This site mixes oily and charged chemistry. Leucines and aromatic rings lie among acidic and basic side chains, spread over helices and loops, so a binder has to cover nonpolar surface without burying a charge that has no partner. The target is a metalloregulator ArsR/SmtB family transcription factor from Thermodesulfobacteriaceae, and the binder is a nanobody. Every structure and binding effect below is computed, so however plausible, none is a measurement.

Target sequence: MDLIRLTKVLKALSDPTRLEIVALLSFRPHCVCELVNIIGFSQPTISRHLQVLTDAGITSFEKSKFFIIYKLSPKDEFTHKILDTLLEELKKQGLYDEIISKTTPNSQFLFQSLKTNTLKEGGSA

Starting nanobody: DVQLQESGGGLVQAGGSLRLSCAASGSISSFLVMGWWRQAPGKEREFVARIFSGGSTYLADSVKGRFTISIDSAENTLALQMNRLKPEDTAVYYCFAIGSDFYWGQGTQVTVSS

Here is the predicted structure of the unmutated complex.
Amino acid sequence: MDLIRLTKVLKALSDPTRLEIVALLSFRPHCVCELVNIIGFSQPTISRHLQVLTDAGITSFEKSKFFIIYKLSPKDEFTHKILDTLLEELKKQGLYDEIISKTTPNSQFLFQSLKTNTLKEGGSA
Amino acid sequence: DVQLQESGGGLVQAGGSLRLSCAASGSISSFLVMGWWRQAPGKEREFVARIFSGGSTYLADSVKGRFTISIDSAENTLALQMNRLKPEDTAVYYCFAIGSDFYWGQGTQVTVSS
Repeated sequence: MDLIRLTKVLKALSDPTRLEIVALLSFRPHCVCELVNIIGFSQPTISRHLQVLTDAGITSFEKSKFFIIYKLSPKDEFTHKILDTLLEELKKQGLYDEIISKTTPNSQFLFQSLKTNTLKEGGSA
Repeated sequence: DVQLQESGGGLVQAGGSLRLSCAASGSISSFLVMGWWRQAPGKEREFVARIFSGGSTYLADSVKGRFTISIDSAENTLALQMNRLKPEDTAVYYCFAIGSDFYWGQGTQVTVSS
């Protein structure tokens, strides 16, 4: 990982809205529509934030019919470690619990998304 | 490619205890988050508990004080200790993990008789 890559990751996380998105995606995958509704910004604004996170290798997405579903997908070890540190700090400060209270833990949509994205269930190590 | 396998489900009387385990095919330290979801008959899947790689936990209000989530690094497993079980805890319990992707297992049945 070079300095440009490192800087891109840090810049992507240096925004309150993107921190909120990261916390929500650490709870479960969300569609863009859900994030718009929860956070309260316009869809173009939320999509721009998601593009910054994806370009930095923090999130990824899948298109499922009419929905674009985003999930955490740290691309390398540095990104994983900084997300871990960030999420622990959000939890310590009570911010994580506050953010997560804004989304629903239950969803037929979530169950279907998880089955599709984790096709390799089963089998033993 | 991550594989998760739950075990420890079964039938227990109300007030009893069960311990669920989740084995992972990859190193458990490679996950940001691990946890448990459950699905009761005829209901949507709901969140139960999660643990961050740093050790902080978050539990649903309905199980707080009764359930404990932990990681056993030596056994490379996630555990859910369920105490003072109630009939409404009856569900299929699914292990999940967040790493390079979002993964979960096939589930294990927990039945609490009154």

Numbering runs sequentially along each chain rather than following an antibody scheme. Mutations are always in the nanobody, and each trial modifies the running best, initially the starting design.

## Trial 1: V33L/F102D

V33 in CDR1 only grazes target S26, while F102 in CDR3 rests against target R28 and P29. The predicted effect of V33L/F102D is negative, and the variant cannot be placed reliably on the target. Aspartate might seem a good partner for R28, but it gives up a ring that can cover both proline and arginine. That loss may be responsible, though V33L could also contribute.

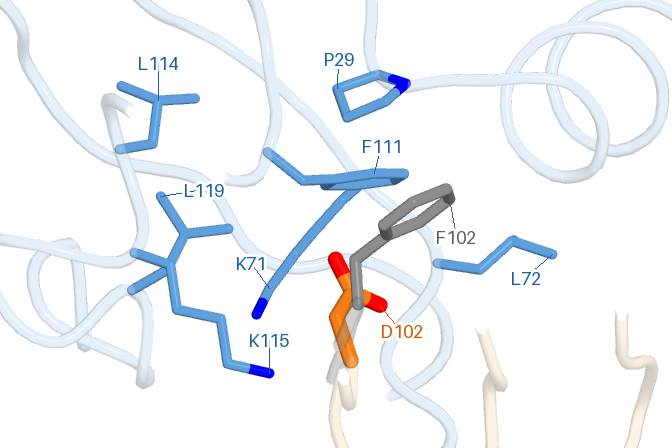
F102D near target P29, K71 and L72, with the old side chain gray, the new one orange and target residues blue. The close-ups each come from a single predicted structure, whose polar contacts are dashed; the text counts only contacts that most of the models share.

## Trial 2: S29N/F52Y/G55H

S29 in CDR1 has no lasting target contact. In CDR2, F52 lies against target E88, K91 and Y96, and G55 brushes E88. The variant scores far below the running best, with no dependable binding mode. An added hydroxyl at 52 or a ring replacing glycine could crowd the target helix, but the mutations cannot be separated.

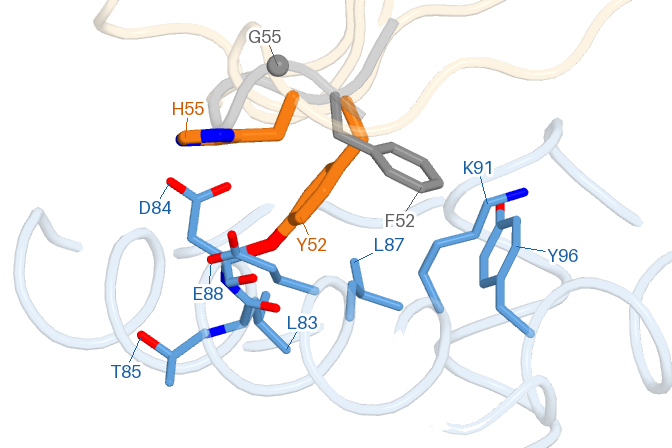
F52Y and G55H with target L87, E88, K91 and Y96.

## Trial 3: F31P/R50K/S53T

F31 in CDR1 skims target H80. In CDR2, R50 hydrogen bonds to target Y96 and the S26 backbone while leaning on F27 and Y96, and S53 hydrogen bonds to target D84. Predicted binding is weaker, and the complex is uncertain. Lysine keeps the charge but lacks arginine's flat, branched hydrogen-bonding group, which may matter here. Proline could also distort CDR1.

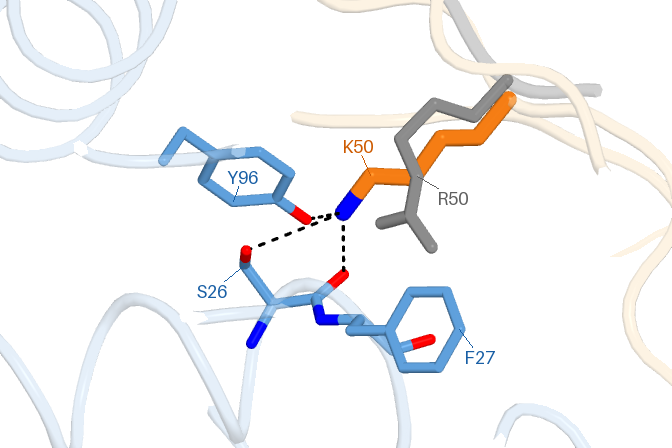
R50K with target S26, F27 and Y96.

## Trial 4: L32I/S53R/F102W

L32 in CDR1 sits among target P74, H80, L83 and D84, with a backbone hydrogen bond to H80. S53 bonds to target D84, and F102 covers target R28 and P29. This combination scores above the starting design and becomes the running best.

I32 keeps the same neighbors without the hydrogen bond, R53 forms a salt bridge with D84, and W102 extends its reach to target F27 and K71. Framework F47 also gains a backbone hydrogen bond with target P105. The broader ring is a plausible source of the gain, although this trial cannot assign credit.

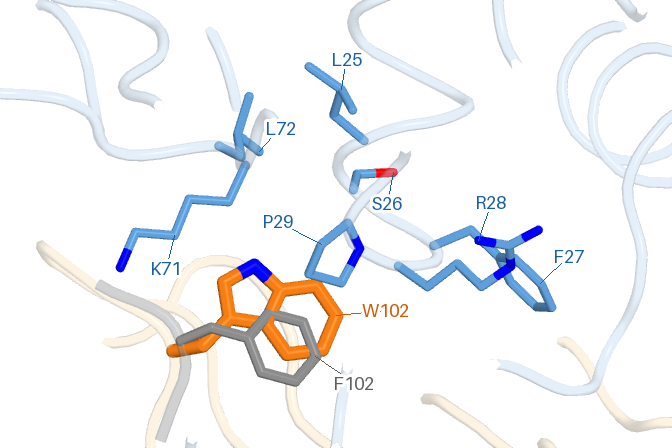
F102W with target F27, R28, P29 and K71.

## Trial 5: G55L/S56I

In CDR2, G55 lightly contacts target E88, while S56 hydrogen bonds to E88 and touches target K91. With G55L/S56I, the predicted effect is strongly negative and no credible complex emerges. Greasy side chains probably suit this charged surface poorly, and the turn may also need glycine's flexibility.

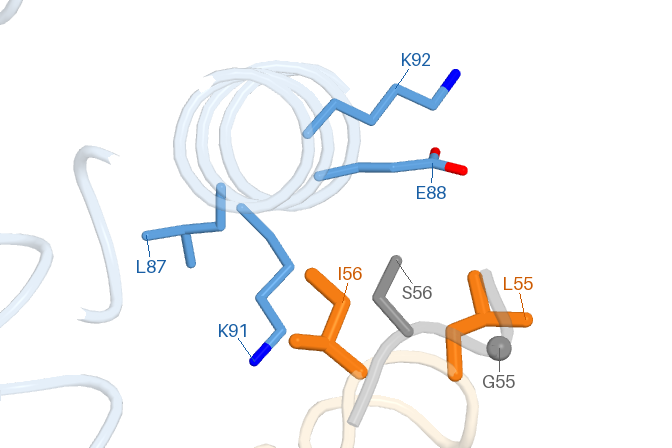
G55L and S56I beside target L87, E88, K91 and K92.

## Trial 6: W102S

W102 spreads across target F27, R28, P29 and K71. Serine in its place makes predicted binding much weaker and leaves the nanobody's placement unresolved. As a lone mutation, this shows that the design depends on position 102, most likely because a broad ring covers surface that serine cannot reach.

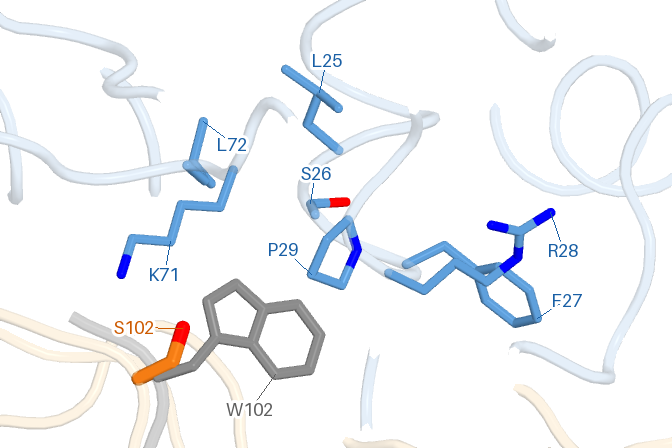
W102S, overlaid on the earlier design's pose, with target F27, R28, P29 and K71.

## Trial 7: I32E/R53S/G54R

I32 nestles among target P74, H80, L83 and D84, R53 pairs with D84, and G54 in CDR2 just reaches D84 and target E88. The result scores far below the running best, without a trustworthy pose. Glutamate would put a negative charge into a partly nonpolar patch beside an aspartate, a likely penalty, though arginine at 54 may also fit badly.

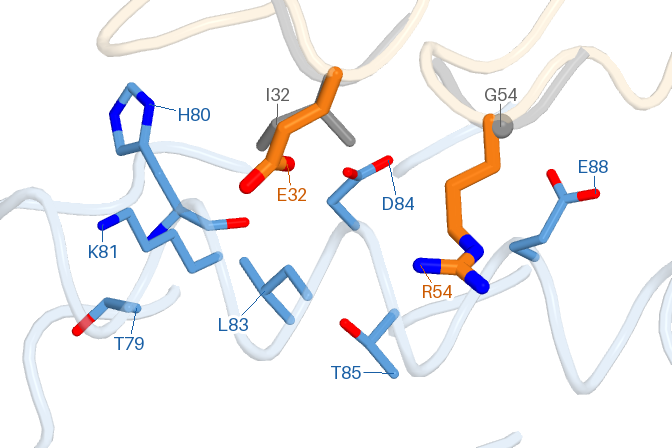
I32E and G54R, overlaid on the earlier design's pose, near target H80, L83, D84 and E88.

## Trial 8: R50T/Y58L

R50 hydrogen bonds to target Y96 and the S26 backbone. Y58, also in CDR2, lies along target K91, Y96, D97 and I100. Replacing both has a large negative predicted effect, and the binding mode becomes unclear. Threonine is presumably too short for arginine's bonds and leucine lacks the flat ring, so either could undermine the contact around Y96.

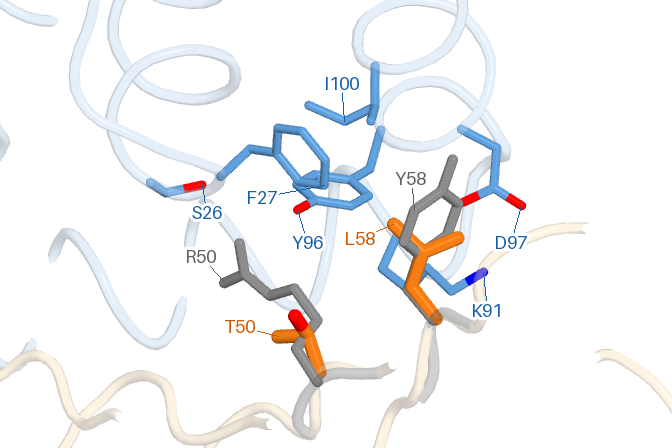
R50T and Y58L, overlaid on the earlier design's pose, with target S26, F27, Y96 and I100.

## Trial 9: I32V/F52I/R53K

I32 contacts target P74, H80, L83 and D84, F52 meets target L87, K91 and Y96, and R53 bridges to D84. Predicted binding is far weaker for the triple mutant, which finds no convincing placement. Each swap preserves hydrophobicity or charge, but the smaller residues at 32 and 52 may leave gaps. Chemical similarity does not guarantee a matching shape.

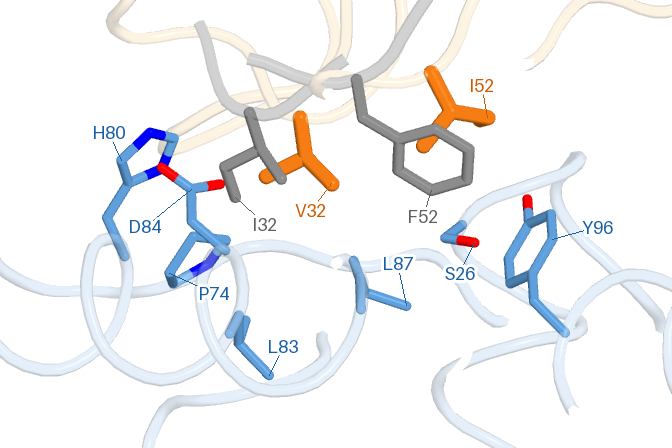
I32V and F52I with target P74, H80, L83, L87 and Y96.

## Trial 10: R53S

R53 lies against target D84 and forms a salt bridge with it. Reverting to serine scores about level with the running best, so R53 stays. S53 hydrogen bonds to D84 instead, and apparently that is enough, perhaps because water competes with the ion pair. This points to the other mutations as the source of trial 4's gain and trial 7's loss.

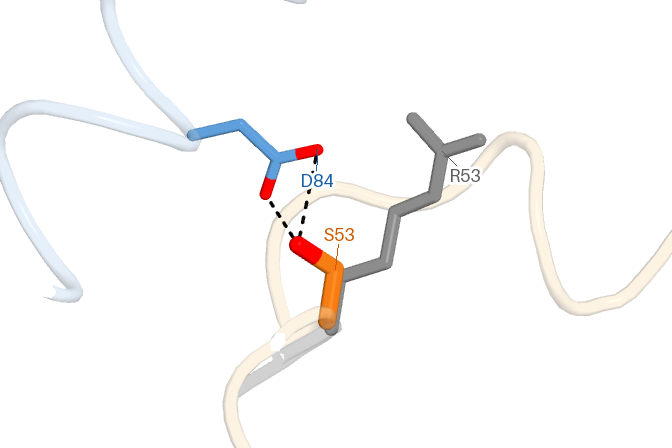
R53S beside target D84.

## Trial 11: S30T/Y58F

S30 in CDR1 makes marginal contact with target H80, and Y58 lines target K91, Y96, D97 and I100. The predicted effect is roughly neutral, and neither mutation is kept. T30 makes a backbone hydrogen bond to H80, while F58 retains all of tyrosine's neighbors, suggesting that the hydroxyl is dispensable.

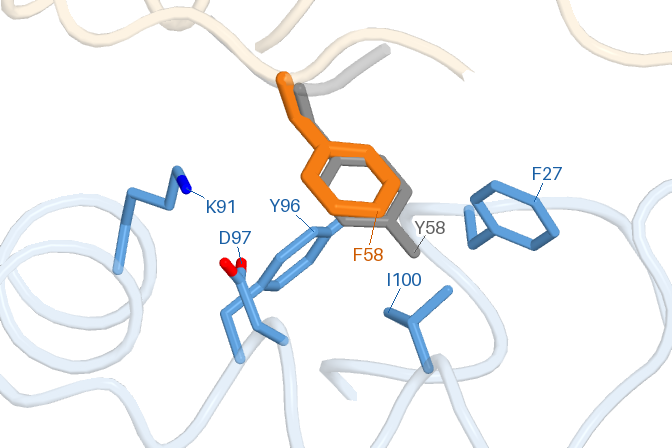
Y58F with target K91, Y96, D97 and I100.

## Trial 12: I32L/W102D

I32 occupies the patch at target P74, H80, L83 and D84, while W102 covers target F27, R28, P29 and K71. This pair scores well below the running best, with no reliable docking arrangement. Leucine was accommodated at 32 in the starting design, so aspartate is the likelier cause. Nearby positive charges do not seem to compensate for the lost ring.

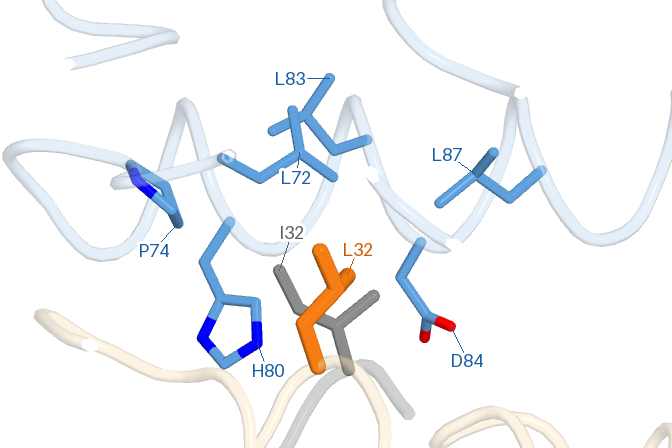
I32L with target P74, H80, L83 and D84.

## Trial 13: F52N

F52 rests on target L87, K91 and Y96. With asparagine there, predicted binding is much weaker and the pose is ill defined. A small polar amide probably cannot replace a ring against leucine, tyrosine and lysine's hydrocarbon stem. Tyrosine and isoleucine at 52 also appeared in lower-scoring variants, though never alone.

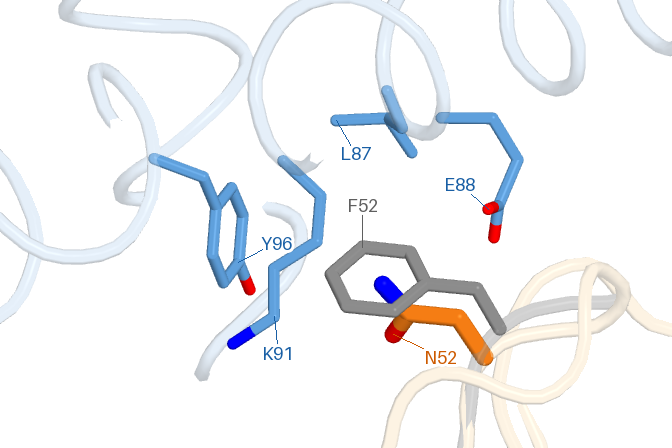
F52N with target L87, E88, K91 and Y96.

## Trial 14: Y58S/D101N

Y58 contacts target K91, Y96, D97 and I100, and D101 in CDR3 forms a salt bridge with target K71. The predicted effect is negative. S58 now hydrogen bonds to K91, N101 hydrogen bonds to K71, and F47 loses its backbone bond to target P105. The new bonds apparently do not make up for the missing ring and ion pair, whose separate costs are unknown.

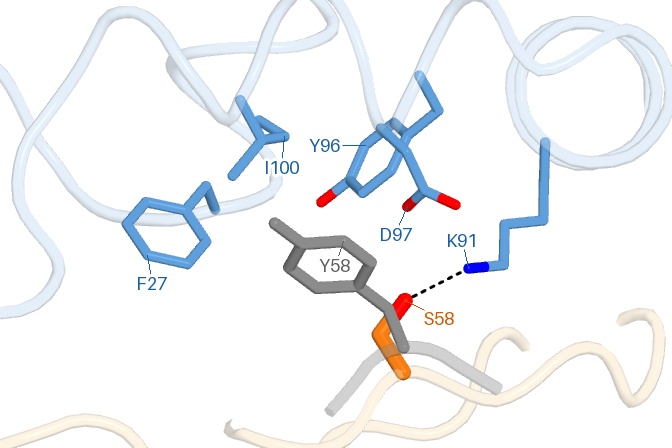
Y58S with target K91, Y96, D97 and I100.

## Trial 15: Y58F/W102R

Y58 sits along target K91, Y96, D97 and I100, and W102 against target F27, R28, P29 and K71. The variant scores far below the running best and has no well-supported pose. Since Y58F was tolerated in trial 11, suspicion falls on W102R. Arginine is large, but it removes the aromatic ring and brings positive charge near R28 and K71.

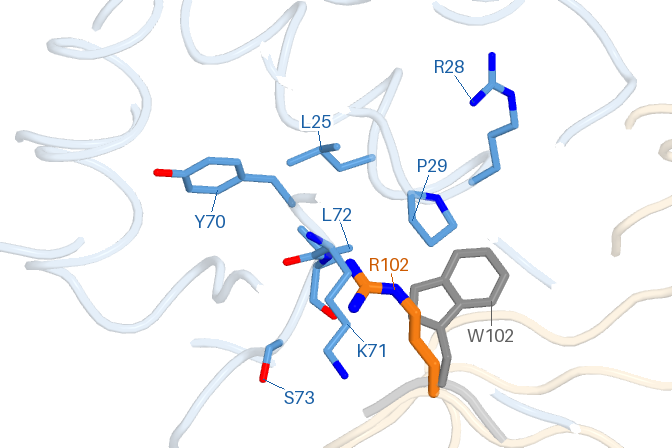
W102R, overlaid on the earlier design's pose, with target R28, P29 and K71.

## Trial 16: V33Q

V33 has only a glancing contact with target L87. Glutamine makes predicted binding stronger, and this becomes the running best. Q33 lightly touches target S26, L87 and Y96, while F52 gains contact with target E88 and W102 with S26. The longer side chain may help its neighbors settle, but its own faint contacts do not clearly explain the gain.

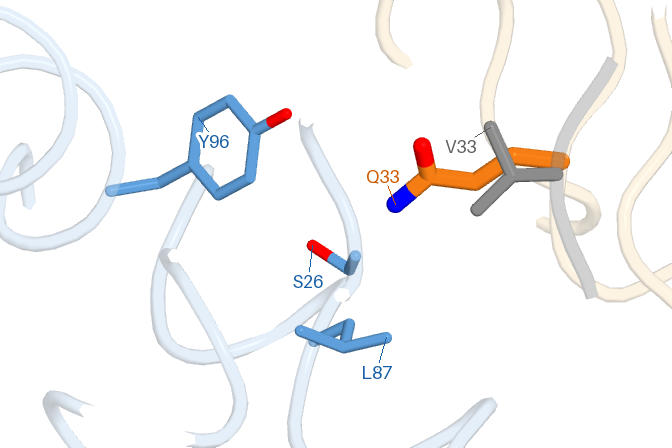
V33Q with target S26, L87 and Y96.

## Trial 17: G99E/S100Y

In CDR3, G99 grazes target P74 and H80, and S100 makes a backbone hydrogen bond to target S73. Predicted binding is essentially unchanged, so the running best stands. E99 remains marginal, while Y100 trades the hydrogen bond for contact with target D76, E77 and H80. Y58 picks up target F27, but I32 loses target P74 and L83, so gains and losses may cancel.

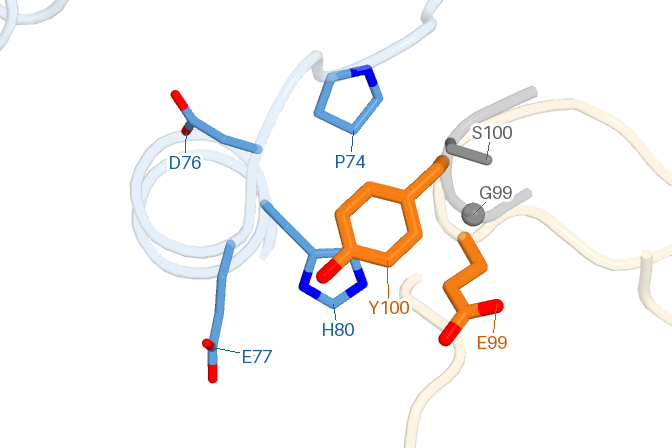
G99E and S100Y with target P74, D76, E77 and H80.

## Trial 18: I32M/S100Y

I32 now touches target P74, H80 and L83, and S100 bonds through its backbone to target S73. The predicted effect is positive, and both mutations enter the running best. M32 keeps those neighbors and also reaches target D84, while Y100 lies against target P74, D76, E77 and H80. Flexible methionine may hold its patch better alongside the tyrosine. However, G99E is also absent this time, so the difference from trial 17 cannot be credited to methionine alone.

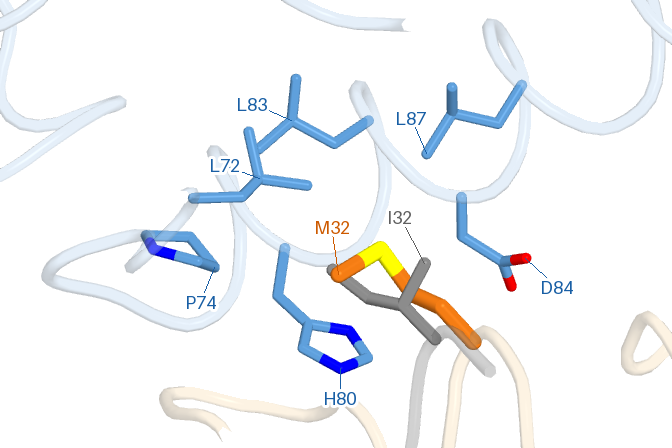
I32M with target P74, H80, L83 and D84.

## Trial 19: R50G

R50 hydrogen bonds to target Y96 and the backbones of S26 and F27, and also leans on F27. The glycine variant scores far below the running best. G50 makes no steady contact, F52 loses target E88, and Y58 loses target D97. Q33 gains a hydrogen bond to the S26 backbone and Y100 adds contacts with target S73 and K75, but these do not compensate. Arginine's reach and multiple donors seem to anchor this region, consistent with the lysine and threonine variants.

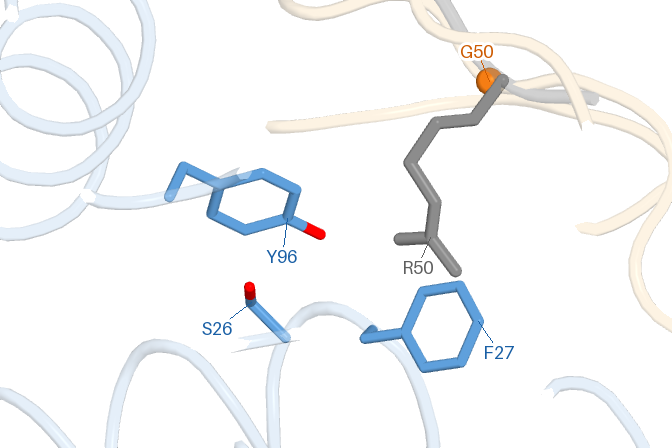
R50G with target S26, F27 and Y96.

## What the predictions favor

The overall best is the design from trial 18, carrying L32M/V33Q/S53R/S100Y/F102W. Its modelled interface is confident, and its predicted binding is far stronger than the starting design's.

Final nanobody: DVQLQESGGGLVQAGGSLRLSCAASGSISSFMQMGWWRQAPGKEREFVARIFRGGSTYLADSVKGRFTISIDSAENTLALQMNRLKPEDTAVYYCFAIGYDWYWGQGTQVTVSS

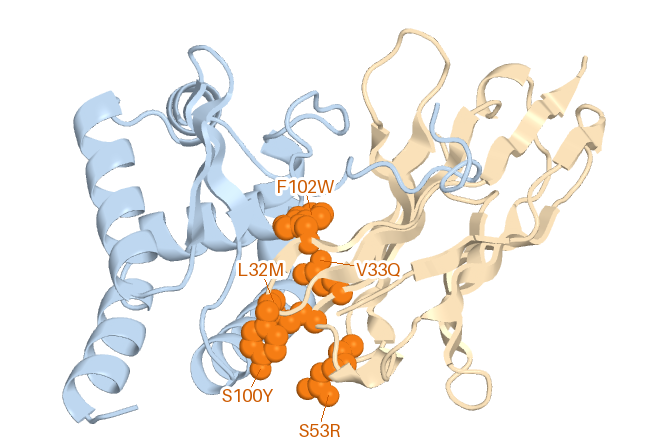
The final complex, with the target pale blue, the nanobody pale orange and side chains that differ from the start as orange spheres.

Single mutations give the clearest support to three binder positions. The predictions favor a broad aromatic at 102 over target F27, R28 and P29, phenylalanine at 52 against target L87, K91 and Y96, and arginine at 50 to bond with target Y96 and the S26 and F27 backbone. Glutamine is also preferred to valine at 33.

Combined mutations suggest a sizeable hydrophobic residue at 32, with methionine alongside Y100 faring best around target P74 and H80. They also favor a ring at 58, either tyrosine or phenylalanine, and keeping D101 opposite target K71. Position 53 accepts serine or arginine facing target D84. Framework W37, R45, F47 and W104 meet the target loop around P105 to L110 in the model, but were never varied.

The predictions argue against small or charged replacements at 102, shortening R50, a small polar residue at 52 and, less certainly, acid at 32 or bulk at 54 to 56. Even among this target's many charges, they favor keeping well-fitted rings over exchanging them for possible ion pairs.